# Editing a nanobody against a phage tail assembly protein

A single arginine sits among three lysines on a helical stretch of the target, a phage tail assembly protein from Enterobacterales. The site around it also includes hydrophobic helix residues, two acidic side chains and two short loop segments.

The target sequence, which may be one domain of the protein: MQFTETGTLAYGVQHNGVIHRDFEIRLQTVGDEIEVVAEVGSDIVDANFTVHLLARTLLRLGSIPAEEITPELLKDNLIYEDYTALLKAGRGAKKKLMDMKNGSETTDSTASSSASSDSLKPTSDA

The starting binder, a nanobody (VHH): QVQLQESGGGLVQAGGSLRLSCAASGNIDFFQIMGWYRQAPGKEREFVAAIGALGYTKYADSVKGRFTISRDNAKNTVYLQMNSLKPEDTAVYYCASDLGLYWGQGTQVTVSS

Computed backbone of the complex, before any changes:
Amino acid sequence: MQFTETGTLAYGVQHNGVIHRDFEIRLQTVGDEIEVVAEVGSDIVDANFTVHLLARTLLRLGSIPAEEITPELLKDNLIYEDYTALLKAGRGAKKKLMDMKNGSETTDSTASSSASSDSLKPTSDA
Amino acid sequence: QVQLQESGGGLVQAGGSLRLSCAASGNIDFFQIMGWYRQAPGKEREFVAAIGALGYTKYADSVKGRFTISRDNAKNTVYLQMNSLKPEDTAVYYCASDLGLYWGQGTQVTVSS
């Protein structure tokens, strides 16, 4: 099972003359970090490291073919506000997983409305 | 929302040690990178140390060998062990997530000669 978060970038990414704004991003896994370290090294404070992680976890960006959602595309086209939006969206996906694991809210597919719980109140991203 | 709370600052003599803590709440454990920055009076905020989810670390050259960053994922807490402190380490120390996406309020460290 894969938890994801969706959203719309404020500025979007240009690809072949088209601006793409709609996205879906999944949780990062340990394997993503291992592969990125193998590709670019372990300088975790380098933004290139984080962009490589984003490219691996970004499942959809508009209608851009998935194999063309590359670190280079993001480095060349992603404005800082949108970069931070993607980071915050990854946290939303984690929150969905934590809510399911804790049982304090049911999934959206069943009784998902409950408790407007504390997990909702300041969690529009860390 | 994410909240970061630093503790452990204080006054210490040169050559001494302090351990800073940063407790995180909210969904902070999704963050790949936690870190410490500092700001001395009249200077810009500067990077001190960072740690990733798998434990990779990075240090500013000025603190290598003296400071150690660590994290306890079960407690969502990041630590900065500061040894062999120098007056030049005097600053407000800030905990940060994801290279400054979120910041704590800071804790004062004062190293007297």

All structures and binding changes here are computed rather than measured, and reflect how a structure prediction model rates each variant's interface. Residues are numbered sequentially along each chain, not by an antibody scheme. Each variant is made from and compared with the parent, the best design so far. The first parent is the starting nanobody, which the model cannot place reliably on the target.

## Variant 1: Ala50Phe

Ala50Phe decreases predicted affinity. A methyl group in the binder's second binding loop, CDR2, becomes an aromatic ring, but neither design docks reliably, so contacts cannot explain the loss.

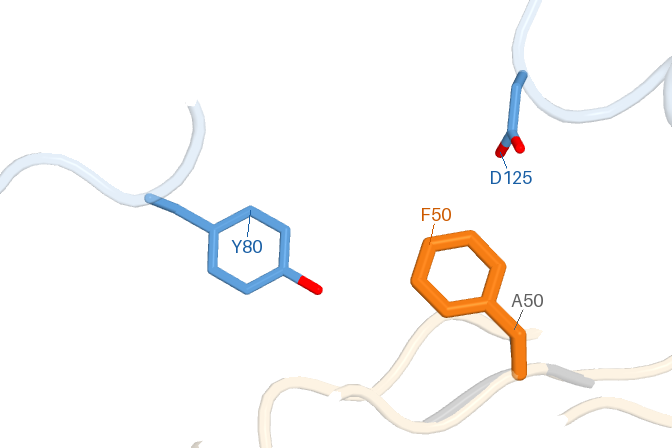
Ala50Phe near target Tyr80 and Asp125, with the parent laid onto the variant's pose, the old side chain gray, the new one orange and target residues blue. Dashes in these pictures mark polar contacts in a single prediction; only those that persist from model to model count as bonds in the text.

## Variant 2: Phe30Gly

With Phe30Gly, predicted binding is essentially unchanged. Removing this CDR1 ring leaves the binder's placement uncertain, and the edit is not kept.

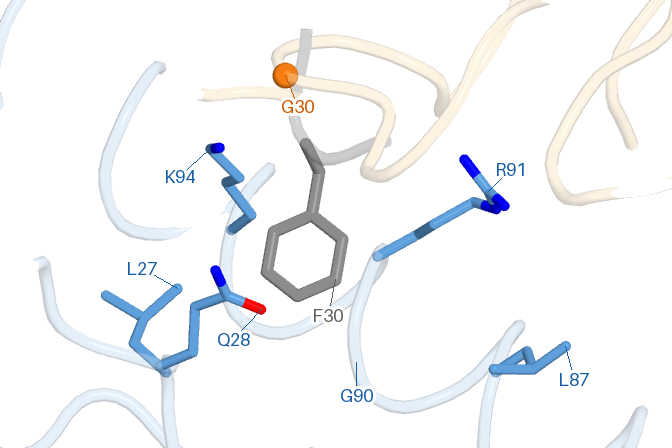
Phe30Gly with target Gln28, Leu87, Arg91 and Lys94.

## Variant 3: Phe30Ala + Tyr56Arg + Lys58Arg

Phe30Ala + Tyr56Arg + Lys58Arg is predicted to weaken binding. The binder loses two aromatic rings and gains positive charge in CDR2. Without a dependable pose, no one change can be blamed.

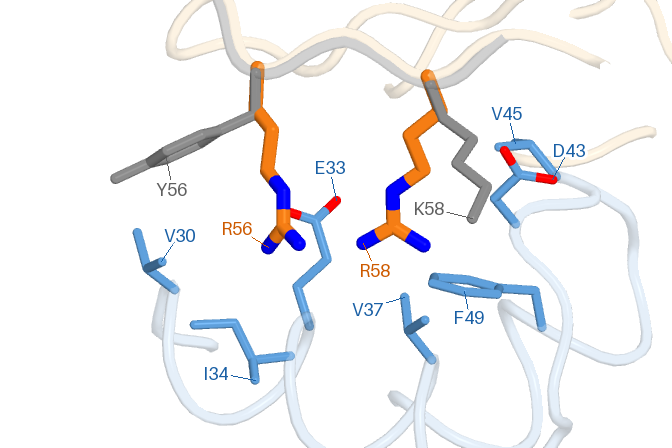
Lys58Arg and Tyr56Arg near target Glu33, Val37 and Asp43, with the parent laid onto the variant's pose.

## Variant 4: Phe31Tyr + Ala53Gly + Tyr102His

The predicted effect of Phe31Tyr + Ala53Gly + Tyr102His is about neutral. Each CDR receives one fairly conservative edit, and the binder still has no settled position.

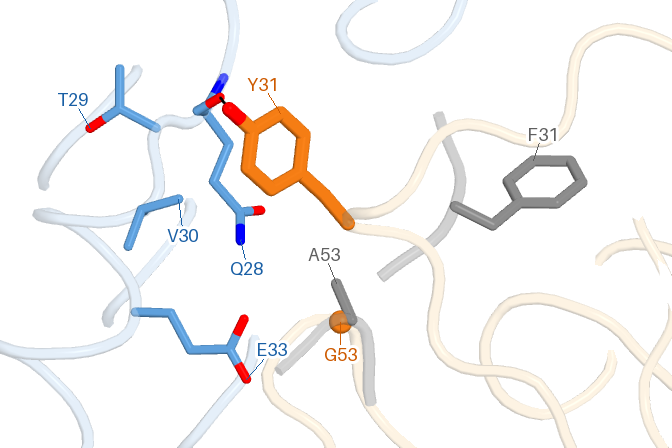
Phe31Tyr and Ala53Gly near target Gln28, Val30 and Glu33, with the parent laid onto the variant's pose.

## Variant 5: Asp29Tyr + Ala50Val + Asp98Ala

With Asp29Tyr + Ala50Val + Asp98Ala, the modelled interaction gets weaker. CDR1 and CDR3 each lose a negative charge while CDR2 gains a branched side chain. The pose is too uncertain to show which matters.

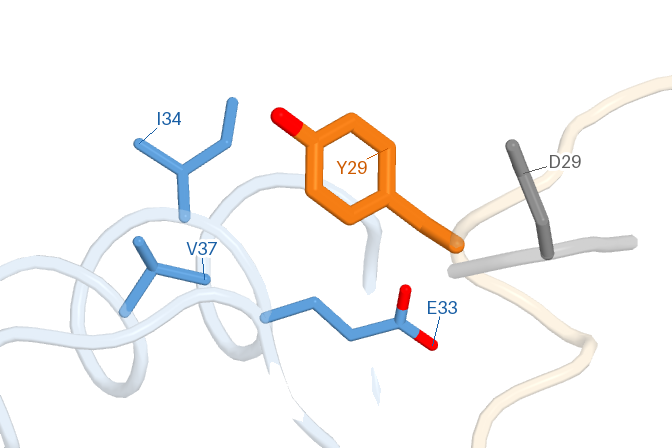
Asp29Tyr near target Glu33, Ile34 and Val37, with the parent laid onto the variant's pose.

## Variant 6: Asn27Arg + Phe31Leu + Tyr56Ser

Asn27Arg + Phe31Leu + Tyr56Ser reduces predicted binding. CDR1 gains a positive charge, and rings in CDR1 and CDR2 give way to smaller groups. Again there are no trustworthy contacts to interpret.

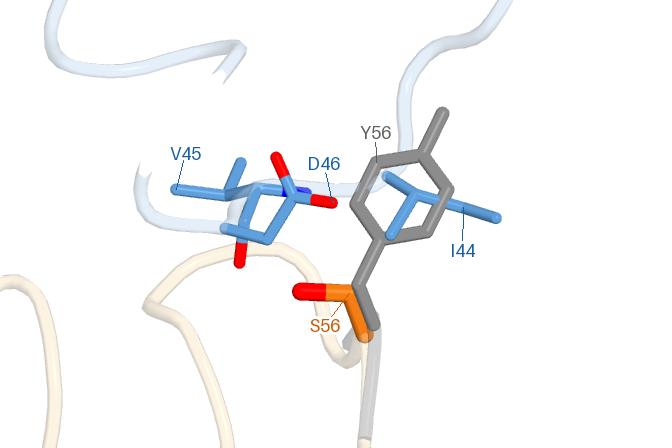
Tyr56Ser near target Ile44, Val45 and Asp46, with the parent laid onto the variant's pose.

## Variant 7: Phe31Tyr + Ile33Asp + Leu101Asn

The predicted effect of Phe31Tyr + Ile33Asp + Leu101Asn is negative. A CDR1 ring gains a hydroxyl, and aliphatic side chains in CDR1 and CDR3 turn polar. Docking stays unresolved, and the starting nanobody remains the parent.

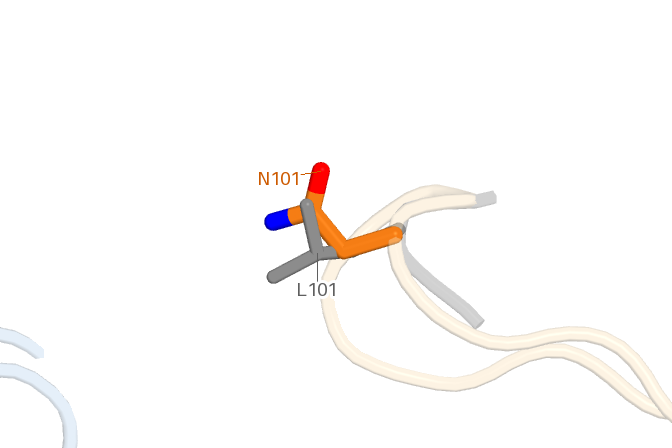
Leu101Asn, with the parent laid onto the variant's pose and no target residue near enough to draw.

## Variant 8: Phe31Gln + Gln32Trp + Ile33Pro

Phe31Gln + Gln32Trp + Ile33Pro increases predicted affinity, and the binder now takes a defined pose. Its Trp32 lies against target Thr50, Leu53, Leu54 and Leu87 and hydrogen-bonds to the backbone of that last leucine. On either side in CDR1, Gln31 meets target Gln28 and Pro33 meets target Ile44.

Tryptophan suits such a patch, offering a broad ring to the leucines and an NH to a backbone carbonyl. It is a plausible anchor, although its share cannot be separated from those of its neighbours. All three edits enter the parent.

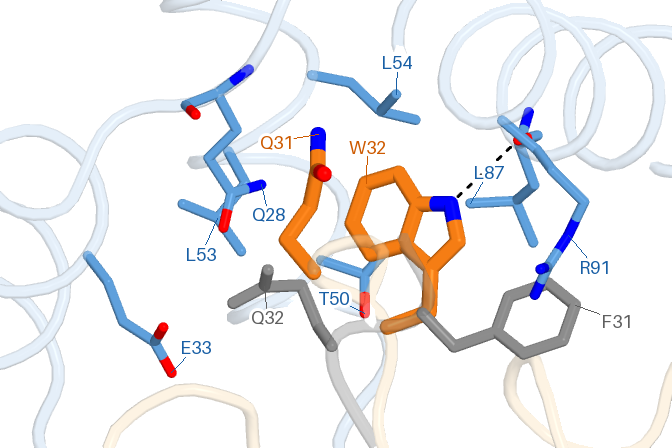
Gln32Trp and Phe31Gln with target Gln28, Thr50, Leu53, Leu54 and Leu87.

## Variant 9: Asp29Gly + Phe30Trp + Tyr56Ser

Asp29Gly + Phe30Trp + Tyr56Ser is predicted to weaken binding greatly. In the parent, Asp29 forms a salt bridge with target Lys94, Phe30 rests against target Arg91, and Tyr56 covers target Val37 and Ser42. The variant loses its defined pose, perhaps because contacts in CDR1 and CDR2 are disturbed at once.

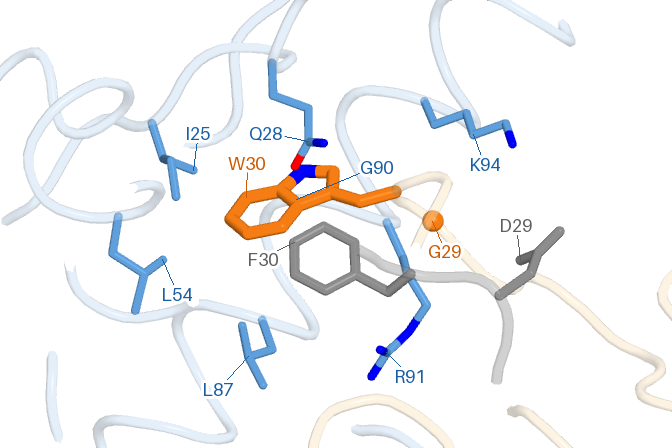
Phe30Trp and Asp29Gly with target Gln28, Leu87, Arg91 and Lys94.

## Variant 10: Asp29Phe

Asp29Phe improves predicted binding. The salt bridge to target Lys94 goes, but binder Phe29 still lies against that lysine and hydrogen-bonds to it through its own backbone. An exposed charge pair often earns little in water, which may be why this one is dispensable. The edit is carried forward.

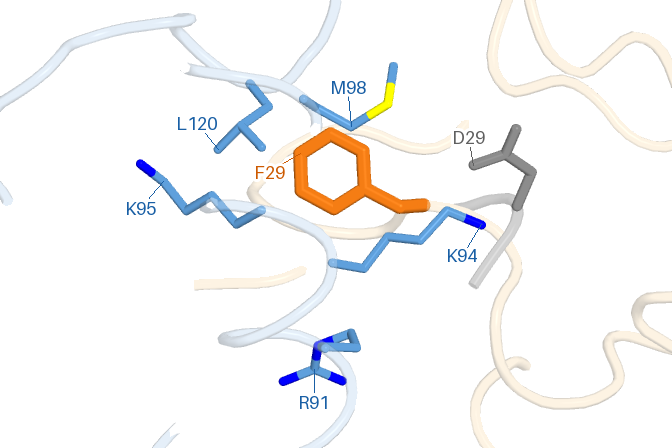
Asp29Phe with target Arg91, Lys94, Lys95 and Met98.

## Variant 11: Phe30Gly

Phe30Gly, made on the current parent, strengthens the modelled interaction and is kept. Binder Phe30 has no consistent target contact in this parent, and the glycine only grazes target Arg91 and Lys94. The pose shifts, bringing binder Ile28 against target Met98. Binder Gln31 gains a hydrogen bond to the backbone of target Gln28, and binder Ser97 replaces Tyr102 as a hydrogen-bond partner of target Arg91.

Shedding an idle ring probably lets the loop settle. The same edit is neutral in variant 2, so its value depends on the surrounding sequence.

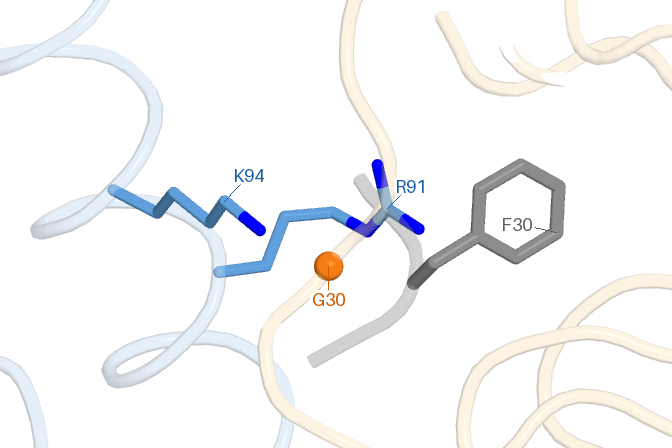
Phe30Gly with target Arg91 and Lys94.

## Variant 12: Gly52Thr

With Gly52Thr, predicted affinity decreases sharply. The CDR2 glycine only brushes target Ile44, whereas threonine presses against it and hydrogen-bonds to target Glu33. The binder moves, its Ala50 and Lys58 meeting target Ile44 while its Tyr56 leaves target Ser42. New contacts do not guarantee a gain: the branched side chain may push CDR2 out of a better arrangement.

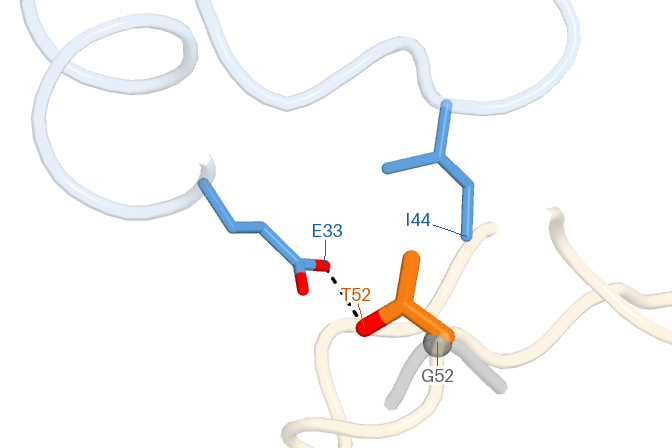
Gly52Thr with target Glu33 and Ile44.

## Variant 13: Gln31Leu + Trp32Asn + Leu54Ala

The predicted effect of Gln31Leu + Trp32Asn + Leu54Ala is strongly negative. Binder Asn32 gives up the tryptophan's hold on the leucine patch and merely skims target Gln28 and Arg91. Binder Leu31 reaches target Leu27 and keeps a backbone hydrogen bond to target Gln28, but cannot make glutamine's side-chain bond. Binder Ala54 stays with target Glu33 but loses target Val30.

As the pose shifts, binder Ile28 and Leu99 also part from target Met98 and Thr50, respectively. Losing the indole is a likely cause of the drop, though it is not tested alone.

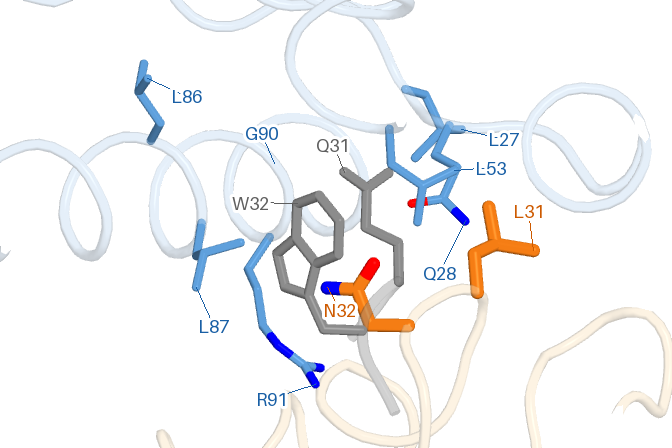
Gln31Leu and Trp32Asn with target Leu27, Gln28, Leu53, Leu87 and Arg91.

## Variant 14: Gly52Thr + Ala53Leu + Tyr56Phe

Gly52Thr + Ala53Leu + Tyr56Phe makes the modelled interaction much weaker. Binder Thr52 again hydrogen-bonds to target Glu33, and binder Leu53 reaches target Gln28. Lacking the hydroxyl, binder Phe56 retains target Val37 but not Ser42 or Ile44. CDR1 also changes partners, gaining target Ile25, Arg26 and Leu27 while losing target Ile44, Gly90 and Met98. Since Gly52Thr is very costly alone, it could account for much of this result.

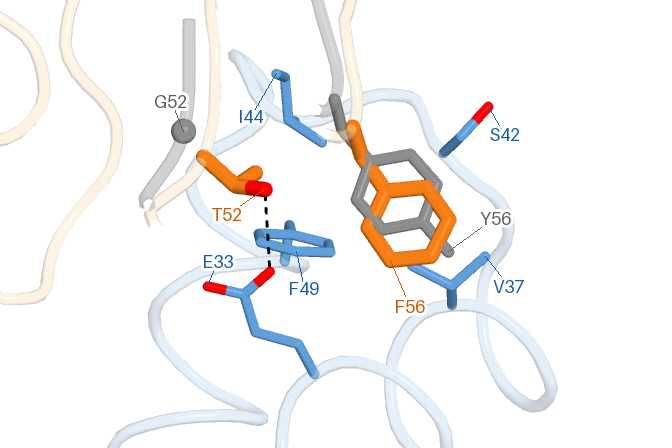
Tyr56Phe and Gly52Thr with target Glu33, Val37, Ser42, Ile44 and Phe49.

## Variant 15: Ala53Leu

Ala53Leu alone leaves predicted binding about the same. Alanine lightly touches target Glu33, and leucine adds only a glancing contact with target Gln28. In a shifted pose, binder Trp32 reaches that glutamine while binder Gln31 loses its backbone hydrogen bond to it. Position 53 appears to tolerate bulk, which points to the other edits in variant 14. The parent keeps its alanine.

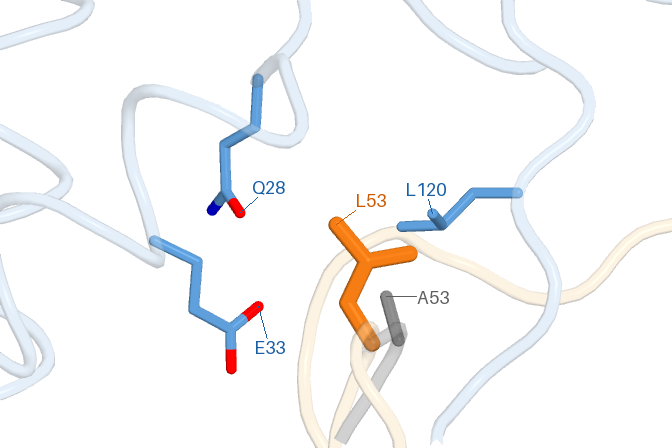
Ala53Leu with target Gln28, Glu33 and Leu120.

## Variant 16: Ala50Tyr

Ala50Tyr greatly reduces predicted binding. The parent's alanine sits just within reach of target Ile44 and Val45, and with tyrosine the model can no longer place the binder reliably. The ring may crowd this target loop or disturb the nanobody itself. The latter would also fit the loss with Ala50Phe, where there is no defined pose to disrupt.

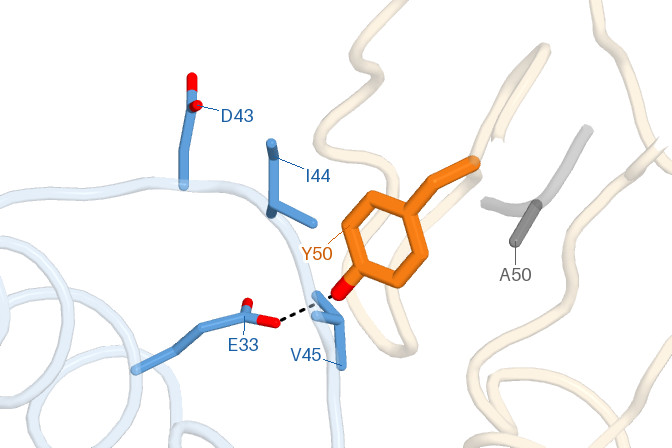
Ala50Tyr with target Glu33, Asp43, Ile44 and Val45.

## Variant 17: Ile28Tyr

Ile28Tyr is predicted to strengthen binding. The CDR1 isoleucine contacts target Lys95 and Met98, and tyrosine keeps both while extending to target Arg91 and Lys94. Lysine and arginine carry their charges on long hydrocarbon stems, so this basic helix probably offers a good surface for an aromatic ring. The variant becomes the parent.

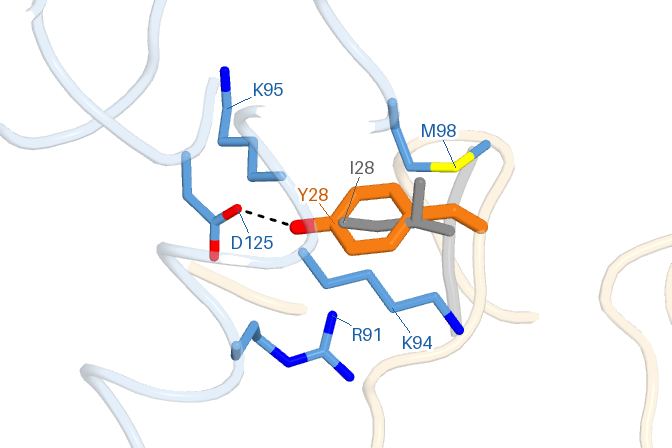
Ile28Tyr with target Arg91, Lys94, Lys95 and Met98.

## Variant 18: Tyr28Arg

Tyr28Arg causes a large decrease in predicted affinity. The ring lying across target Arg91, Lys94, Lys95 and Met98 is gone, and the pose becomes uncertain. Charge repulsion is a reasonable inference, since uncharged isoleucine and tyrosine both fit beside this positive surface.

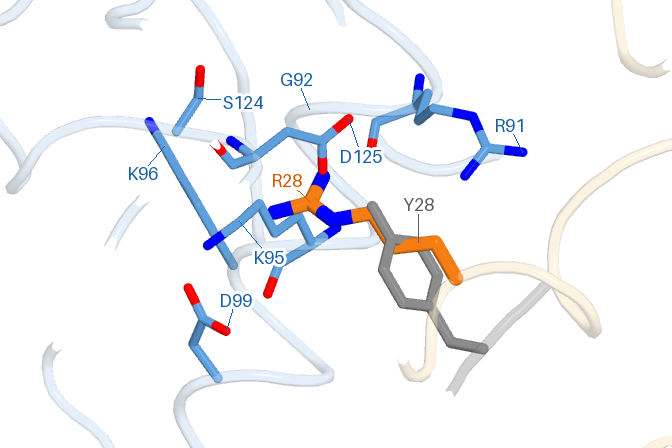
Tyr28Arg near target Arg91, Lys95, Lys96 and Asp99, with the variant laid onto the parent's pose.

## Variant 19: Gln31Leu + Ile51Lys + Gly52Val

With Gln31Leu + Ile51Lys + Gly52Val, the modelled interaction gets far weaker. In the parent, Gln31 hydrogen-bonds with target Gln28, while Ile51 and Gly52 lie at the edge of target Ile44. The variant has no reliable placement. A lost polar side chain, a new charge near a hydrophobic residue and branching at binder position 52 could each contribute.

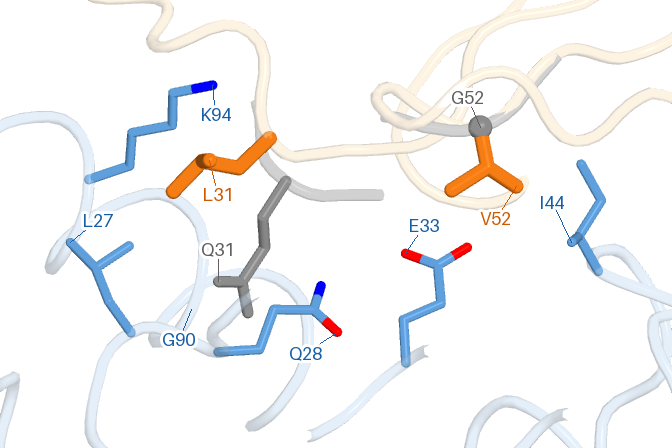
Gln31Leu and Gly52Val near target Gln28, Glu33 and Ile44, with the variant laid onto the parent's pose.

## The final design

The best design overall is variant 17: QVQLQESGGGLVQAGGSLRLSCAASGNYFGQWPMGWYRQAPGKEREFVAAIGALGYTKYADSVKGRFTISRDNAKNTVYLQMNSLKPEDTAVYYCASDLGLYWGQGTQVTVSS

It carries Ile28Tyr + Asp29Phe + Phe30Gly + Phe31Gln + Gln32Trp + Ile33Pro, a continuous stretch of CDR1. Its predicted binding is far better than that of the starting nanobody, although confidence in the modelled interface is only moderate.

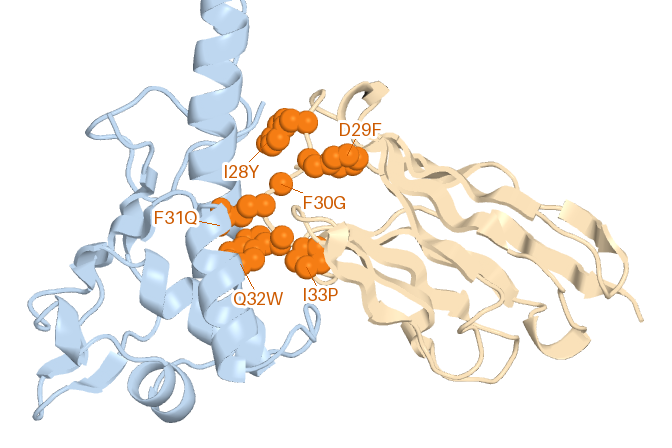
The whole final complex, with the target pale blue, the binder pale orange and side chains that differ from the start as orange spheres.

## What this target wants from a binder

The predictions favor a CDR1 with aromatic side chains on two target surfaces. Binder Trp32 covers the hydrophobic patch of target Thr50, Leu53, Leu54 and Leu87. It comes as a set with Gln31, which hydrogen-bonds to target Gln28, and the compact Pro33 against target Ile44. Binder Tyr28 lays an uncharged ring along the helix from target Arg91 to Met98. Between these anchors, phenylalanine is preferred to aspartate at position 29, though its final contact with target Lys94 is through the backbone, and glycine is preferred to phenylalanine at position 30.

Unchanged residues complete the modelled interface, although none of these is tested by a single edit. In CDR2, hydrophobic Leu54 meets target Val30 and Glu33, aromatic Tyr56 spans target Val37, Ser42 and Ile44, and Lys58 pairs its charge with target Asp43. In CDR3, Ser97 and Asp98 give target Arg91 a hydrogen bond and a salt bridge, while Leu99 and Leu101 gather around target Leu87. Framework Val2 and Phe47 rest against target Arg91 and Val45, respectively.

The predictions disfavor a positive charge at binder position 28, an aromatic ring at 50 and a branched side chain at 52, along with combinations that remove Gln31, Trp32 or Tyr56. They favor keeping binder Ala50 and Gly52 small where CDR2 passes target Ile44, even when a larger residue would add contacts.